# Side-chain changes in a minibinder against an archaeal Toprim domain-containing protein

Target sequence: MHSKGRANGSNDPNKRFMLAGQSIGDERRRNRELNCPILVEGKRDKIALESLGFTGTIEVLNRGWNIERVVTLLFEVYGTRNKIDGGAVISVLMDWDRTGGRLQRRIVDLFESFDMKVSQETRTVLMKALKPETRVVESLKGLGYALLPYIEDYDSEI

Starting binder sequence: SKLQSLLNILKKIAKIEKNPKIREGADKIVKIAESIIEATGGNVSKEGIDLLKKLLVIVLVYN

Predicted complex (target, then binder):
Amino acid sequence: MHSKGRANGSNDPNKRFMLAGQSIGDERRRNRELNCPILVEGKRDKIALESLGFTGTIEVLNRGWNIERVVTLLFEVYGTRNKIDGGAVISVLMDWDRTGGRLQRRIVDLFESFDMKVSQETRTVLMKALKPETRVVESLKGLGYALLPYIEDYDSEI
Amino acid sequence: SKLQSLLNILKKIAKIEKNPKIREGADKIVKIAESIIEATGGNVSKEGIDLLKKLLVIVLVYN
Repeated sequence: MHSKGRANGSNDPNKRFMLAGQSIGDERRRNRELNCPILVEGKRDKIALESLGFTGTIEVLNRGWNIERVVTLLFEVYGTRNKIDGGAVISVLMDWDRTGGRLQRRIVDLFESFDMKVSQETRTVLMKALKPETRVVESLKGLGYALLPYIEDYDSEI
Repeated sequence: SKLQSLLNILKKIAKIEKNPKIREGADKIVKIAESIIEATGGNVSKEGIDLLKKLLVIVLVYN
């Protein structure tokens, strides 16, 4: 293993995929059970999440509008708090490369301008666990073979 | 502040939005908001902020 630059050097790939899969599974459960939408950048990202078994609403940022209009629409549709548990009204999952990080911050700041409570929990886990493999949401589709066993084990809907 | 952030959204739309009706609507709301801020000495109520959010929705979503 030549994983230089990591803090403790105990980066077992199976543990990383387990942590990523558990977070995706928890997000998938909230998306289904709490009707909590997840916002991604484009259609390819939405397809990637669908390939991981998401069945609730997946919102797409790129719809021919500027970002401010998209955020304003999402405020109108979803309000400020989840109607079932009073928690985050939307989860925001932009890419975790440099451009994606700037976009994430911009979108979260806009949502918070409307007093919307947002979740970034899954993105944070994916950035830490999967940075060696990918920095973009759409690539999760290609990692499904490694992620799905952990997702299905954590999100035990069947 | 949330008021300033909402104003910045409106000002950006008034400048860059392709649809001229949306640009004009955003510009009018900016002028209304600035008048309210001046009249209240910057002490805009929660109800005033909620009204601005609704006006944003009308202009940007419903035209």

The target is a Toprim domain-containing protein from Archaea, possibly a single domain of it, and the site is mostly helical. Target residues L73, F75, L110 and F114 offer hydrophobic surface, among the polar N66, T72 and S113 and the charged E68, R69, E76, R106 and D115.

The 63-residue binder meets this surface with K2, L6, I9 and K12 on helix 1, E17 in the following loop, and K53, L56, V57, L60, V61 and Y62 on helix 3. All structures and binding effects here come from computation, not experiment. Each design is made from, and compared with, the best one so far, called the incumbent. Changes always refer to binder residues.

## 1. E17→D and L60→F

Changing E17→D and L60→F together gives a poorer predicted binder. In the incumbent, loop residue E17 hydrogen-bonds to target N66, while L60 on helix 3 lies against target R69 and T72 and makes a backbone hydrogen bond with R69. The new complex cannot be modelled reliably, and this pair alone does not separate the effect of the shorter acid from that of the bulkier ring.

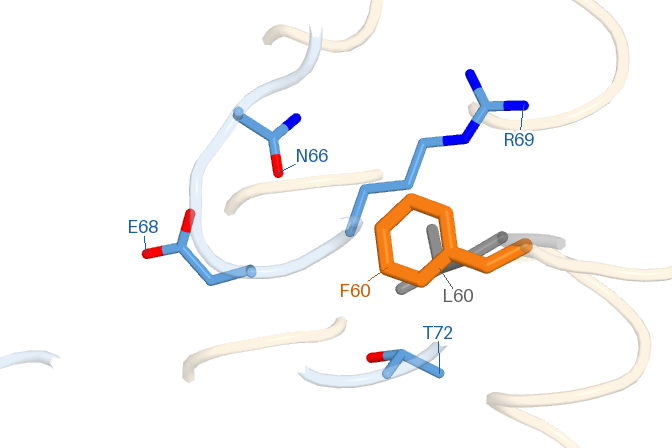
L60→F beside target N66, E68, R69 and T72, with the old side chain in gray, the new one in orange and target residues in blue. Throughout, dashed lines are the polar contacts of just the one model drawn; some don't hold up in repeat predictions, and the text doesn't count them.

## 2. K53→M and L60→Y

With K53→M and L60→Y, both on helix 3, the design ranks far worse. K53 originally rests against target F75 and F114, but no dependable placement emerges for the variant. Both designs with a ring at position 60 lose ground, which suggests limited room near target R69 and T72, although each carries a second change.

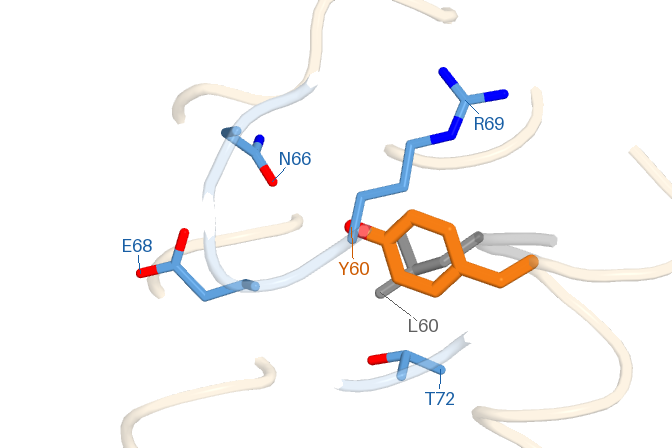
L60→Y with target N66, E68, R69 and T72.

## 3. I9→V

Computed binding goes down with I9→V. From helix 1, isoleucine reaches target E68, L110 and F114. Valine keeps the branched shape but is one carbon smaller, so it may fill this space less well. Its own contacts remain uncertain.

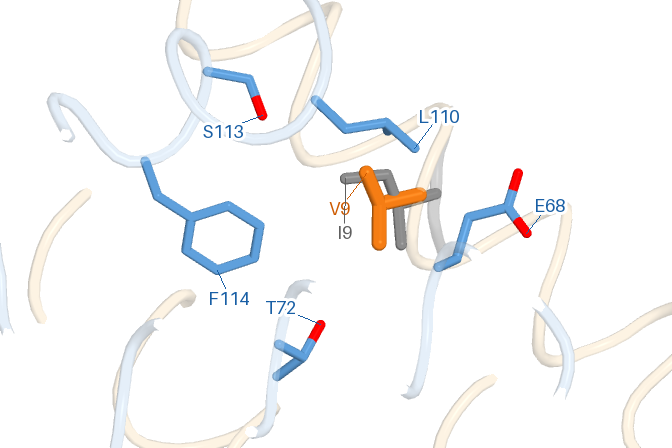
I9→V among target E68, T72, L110, S113 and F114.

## 4. L6→Y

L6→Y ranks worse than the incumbent. The leucine sits about one turn before I9 and touches target S113 and F114. A larger, rigid ring with a hydroxyl may be hard to accommodate there, though the model is too uncertain to show a clash.

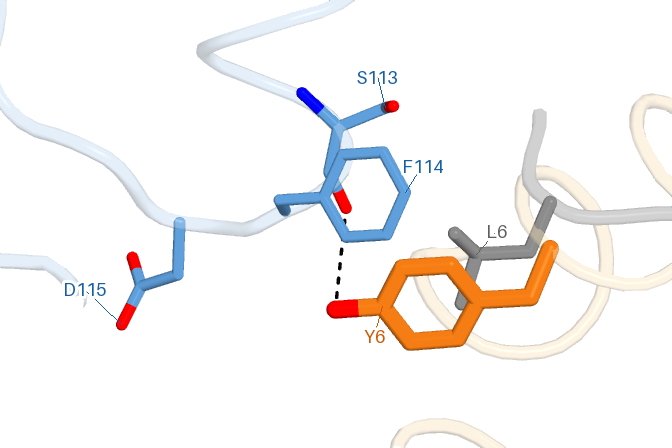
L6→Y near target S113, F114 and D115.

## 5. L6→V

The modelled interface deteriorates with L6→V. The binder has no well-defined position, but valine plausibly falls short of target S113 and F114, which leucine reaches. Taken with the tyrosine result, this suggests a preference for leucine's size and shape.

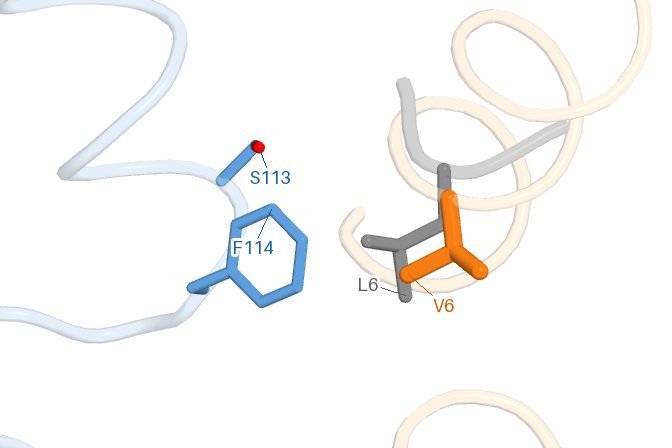
L6→V beside target S113 and F114.

## 6. I9→R

I9→R makes a poorer predicted binder. It puts a long, charged side chain where isoleucine meets target E68, L110 and F114, and no trustworthy complex results. Arginine could in principle pair with the glutamate, but burying its charge beside two hydrophobic residues probably costs more.

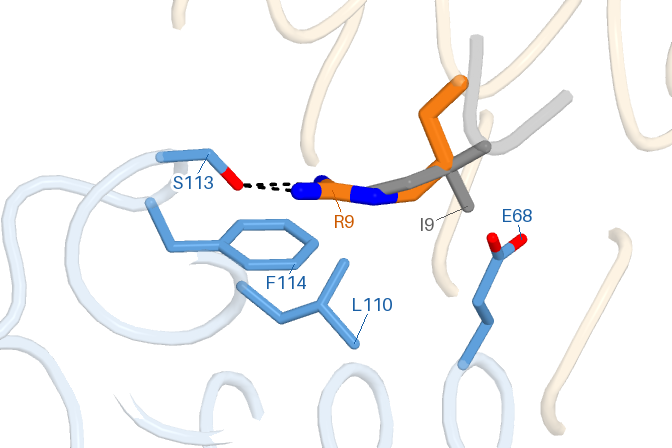
I9→R with target E68, L110, S113 and F114.

## 7. E17→D

On its own, E17→D ranks about the same, so the incumbent stays. Aspartate keeps the hydrogen bond to target N66 despite being one carbon shorter, while binder I9 loses touch with target F114. This points to L60→F as the likelier cause of the decline in design 1.

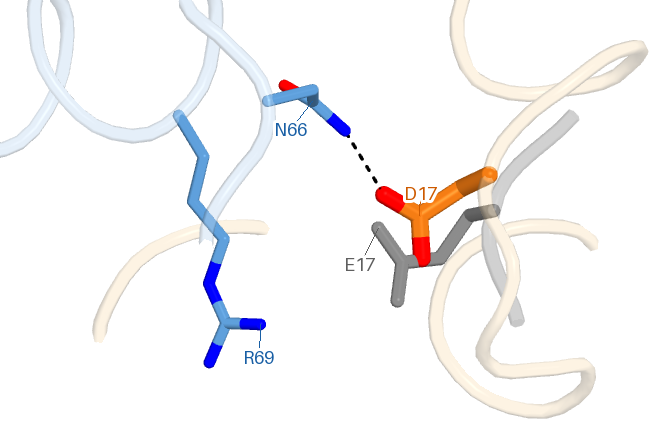
E17→D near target N66 and R69.

## 8. K2→R

K2→R leaves computed binding essentially unchanged and is not kept. At the start of helix 1, arginine preserves lysine's salt bridge with target D115 and adds contact with target S113. Either positive side chain seems able to serve here.

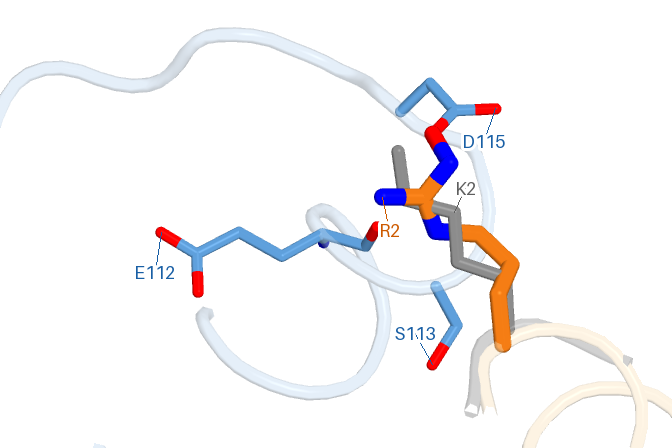
K2→R alongside target E112, S113 and D115.

## 9. V61→N

The design carrying V61→N ranks worse. Valine, near the end of helix 3, nestles against target T72 and L73. Asparagine's contacts cannot be assigned with confidence, but its polar amide is probably a poor match for this largely nonpolar spot.

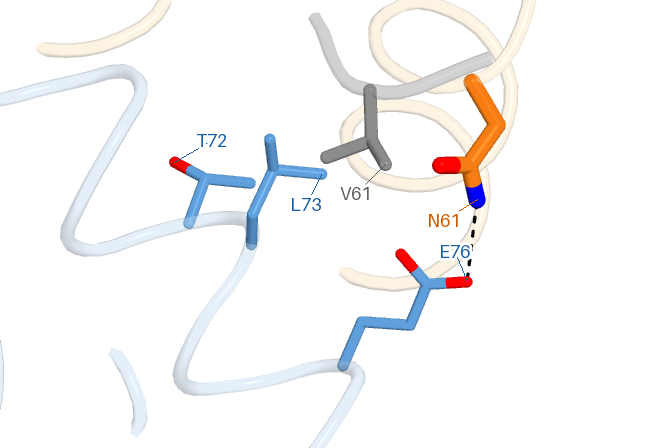
V61→N with target T72, L73 and E76.

## 10. K12→R and V57→Y

Combining K12→R with V57→Y sends computed binding sharply down. K12 on helix 1 forms a salt bridge with target E68 and lies near the like charge of target R106, while V57 on helix 3 sits against target F75 and E76. Arginine retains the charge, whereas tyrosine adds considerable bulk. Without a reliable structure, this design alone cannot pin the loss on either.

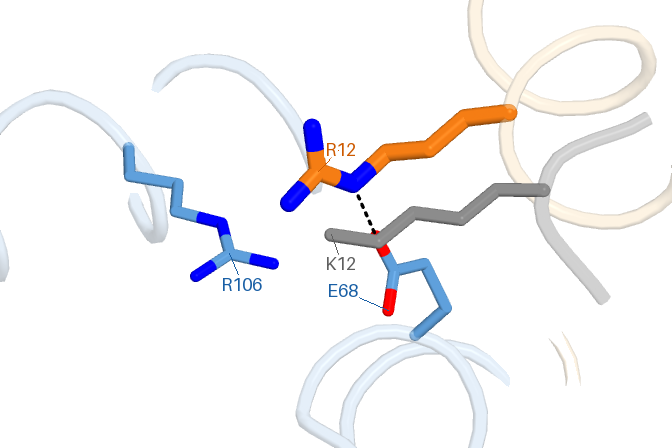
K12→R near target E68 and R106.

## 11. V57→F

V57→F alone yields a far poorer predicted binder. Compact valine fits against target F75 and E76, whereas the phenylalanine variant finds no convincing arrangement. A ring is probably too large here, which could also account for design 10.

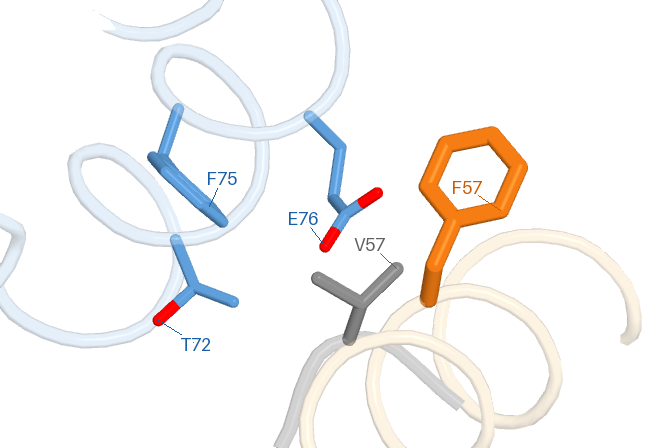
V57→F beside target T72, F75 and E76.

## 12. L3→A

With L3→A, the design ranks better and becomes the incumbent. Neither leucine nor alanine at this helix 1 position makes lasting contact with the target, so the contacts do not explain the gain. Alanine's strong tendency to form helices is one possible contribution.

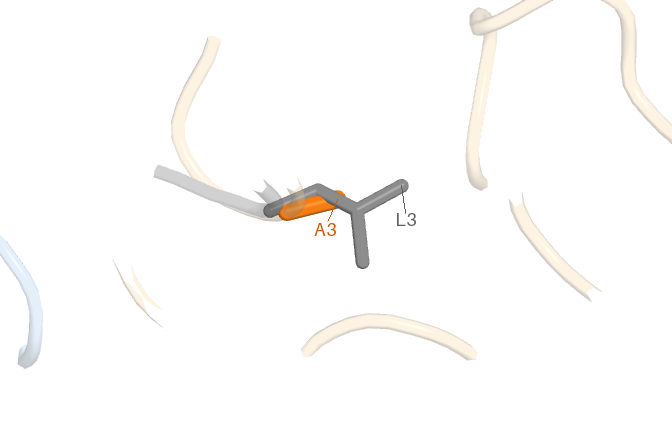
L3→A, with no target residue close enough to be drawn.

## 13. L10→A and E17→D

Adding L10→A and E17→D produces a far better predicted binder, and both are carried forward with A3. Position 10 on helix 1 has no persistent target contact before or after, and D17 keeps the hydrogen bond to target N66, so the contacts offer no explanation. Since E17→D made little difference in design 7, L10→A may matter more, perhaps by altering how the binder's helices settle together. It is not tested alone, however, and the gain belongs to the pair.

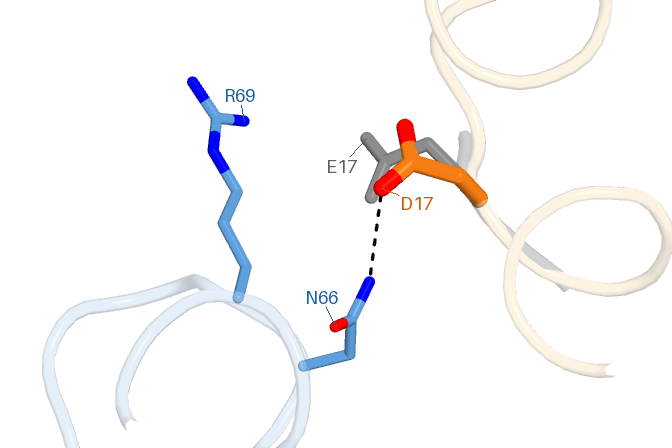
E17→D with target N66 and R69.

## 14. K53→F

The modelled interface deteriorates greatly with K53→F. In the incumbent, K53 lies along target F75 and F114, hydrogen-bonds to the F114 backbone and forms a salt bridge with target D115. Phenylalanine keeps the aromatic neighbours and reaches target E76, but makes neither polar interaction.

Elsewhere, binder I16, D17 and L56 gain contacts with target N66, R69 and T72, respectively. Binder K2 and L6 both lose target S113, and L6 also loses target F114. The ring may be shifting the binder and lifting the start of helix 1 away.

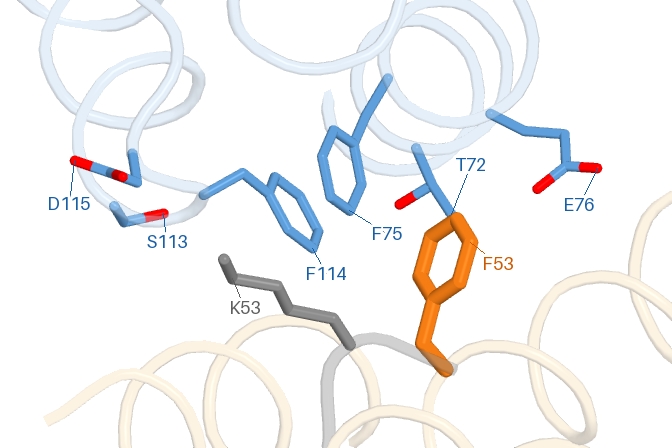
K53→F among target residues including F75, E76, F114 and D115.

## 15. I13→V

Computed binding goes up with I13→V, which joins the incumbent. Both side chains touch target E68 from helix 1, so the differences lie elsewhere. Binder I16 now meets target N66, binder D17 forms a salt bridge with target R69, and I22 on binder helix 2 leans against the same arginine. Removing one carbon may let this region settle closer to the target.

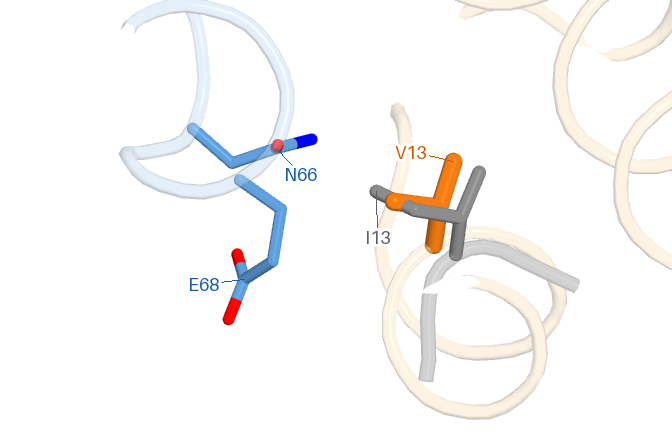
I13→V near target N66 and E68.

## 16. K53→I

K53→I ranks about level with the incumbent and is not adopted. Isoleucine maintains contact with target F75 and F114 but gives up the salt bridge with target D115. That charge pair therefore looks dispensable, and the loss in design 14 more likely reflects the ring's size or shape.

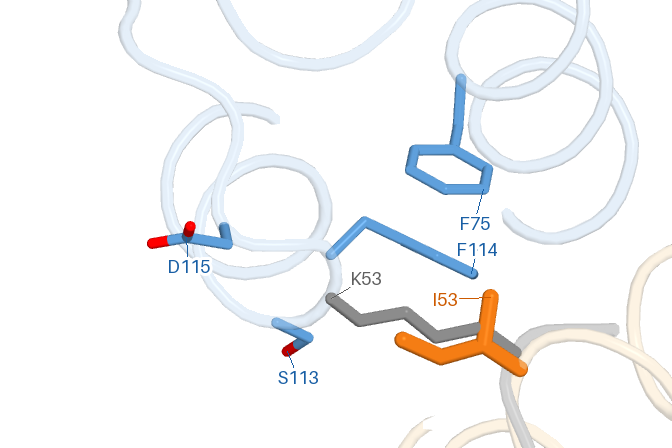
K53→I with target F75, S113, F114 and D115.

## 17. V57→W

After V57→W, the design ranks far worse. Valine touches target T72, F75 and E76, of which tryptophan retains only E76. Binder V61 gains contact with target W65, but binder K2 and L60 part from target S113 and T72, respectively, and binder Y62 loses its hydrogen bond to target E76. As with the other rings tried here, excess bulk probably disturbs the seating of helix 3.

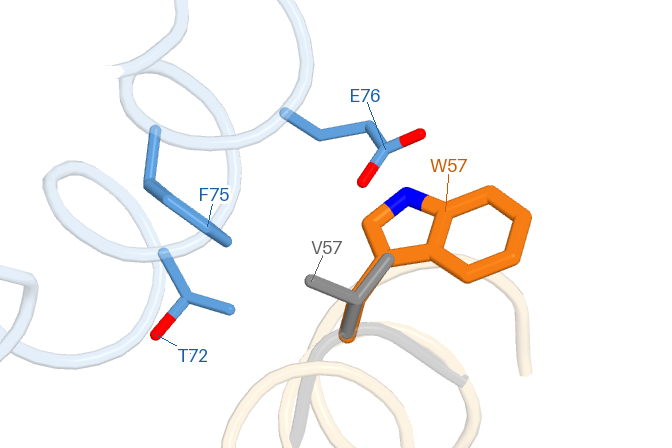
V57→W beside target T72, F75 and E76.

## The best-ranked design

Design 15 ranks best overall, carrying L3→A, L10→A, I13→V and E17→D. It is a far better predicted binder than the start, and its interface is modelled with confidence.

Final binder sequence: SKAQSLLNIAKKVAKIDKNPKIREGADKIVKIAESIIEATGGNVSKEGIDLLKKLLVIVLVYN

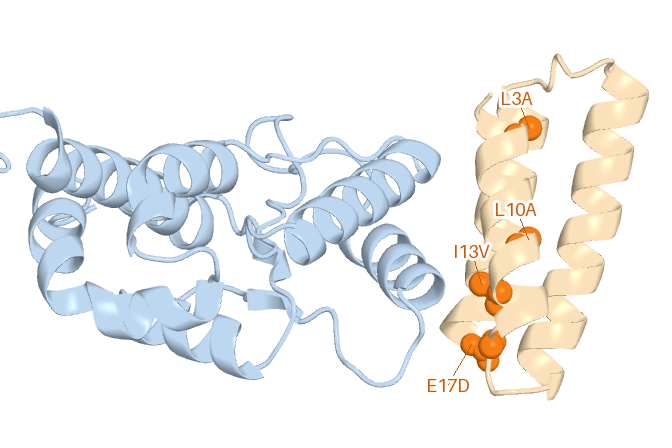
The whole final complex, with the target in pale blue, the binder in pale orange and side chains that differ from the start as orange spheres.

## What this target wants from a binder

The predictions favor closely fitted aliphatic side chains on two helices. On helix 1, L6 and I9 cover the target patch around L110, S113 and F114. On helix 3, L56 meets target F114, while V57, L60 and V61 cover target R69, T72, L73, F75 and E76. Position 53 accepts lysine or isoleucine against target F75 and F114.

Around this core, the favored designs place a positive residue at position 2 for target D115 and an acid at 17 for target N66 and R69. Binder Y62 hydrogen-bonds to target E76, though neither it nor L56 is varied. Smaller side chains are favored at positions 3 and 13, as is alanine at 10 together with D17.

The predictions argue against aromatic rings at binder positions 6, 53 and 57, and probably 60. They also disfavor shortening L6 or I9 to valine, or placing arginine at 9 or asparagine at 61, where the target presents hydrophobic surface.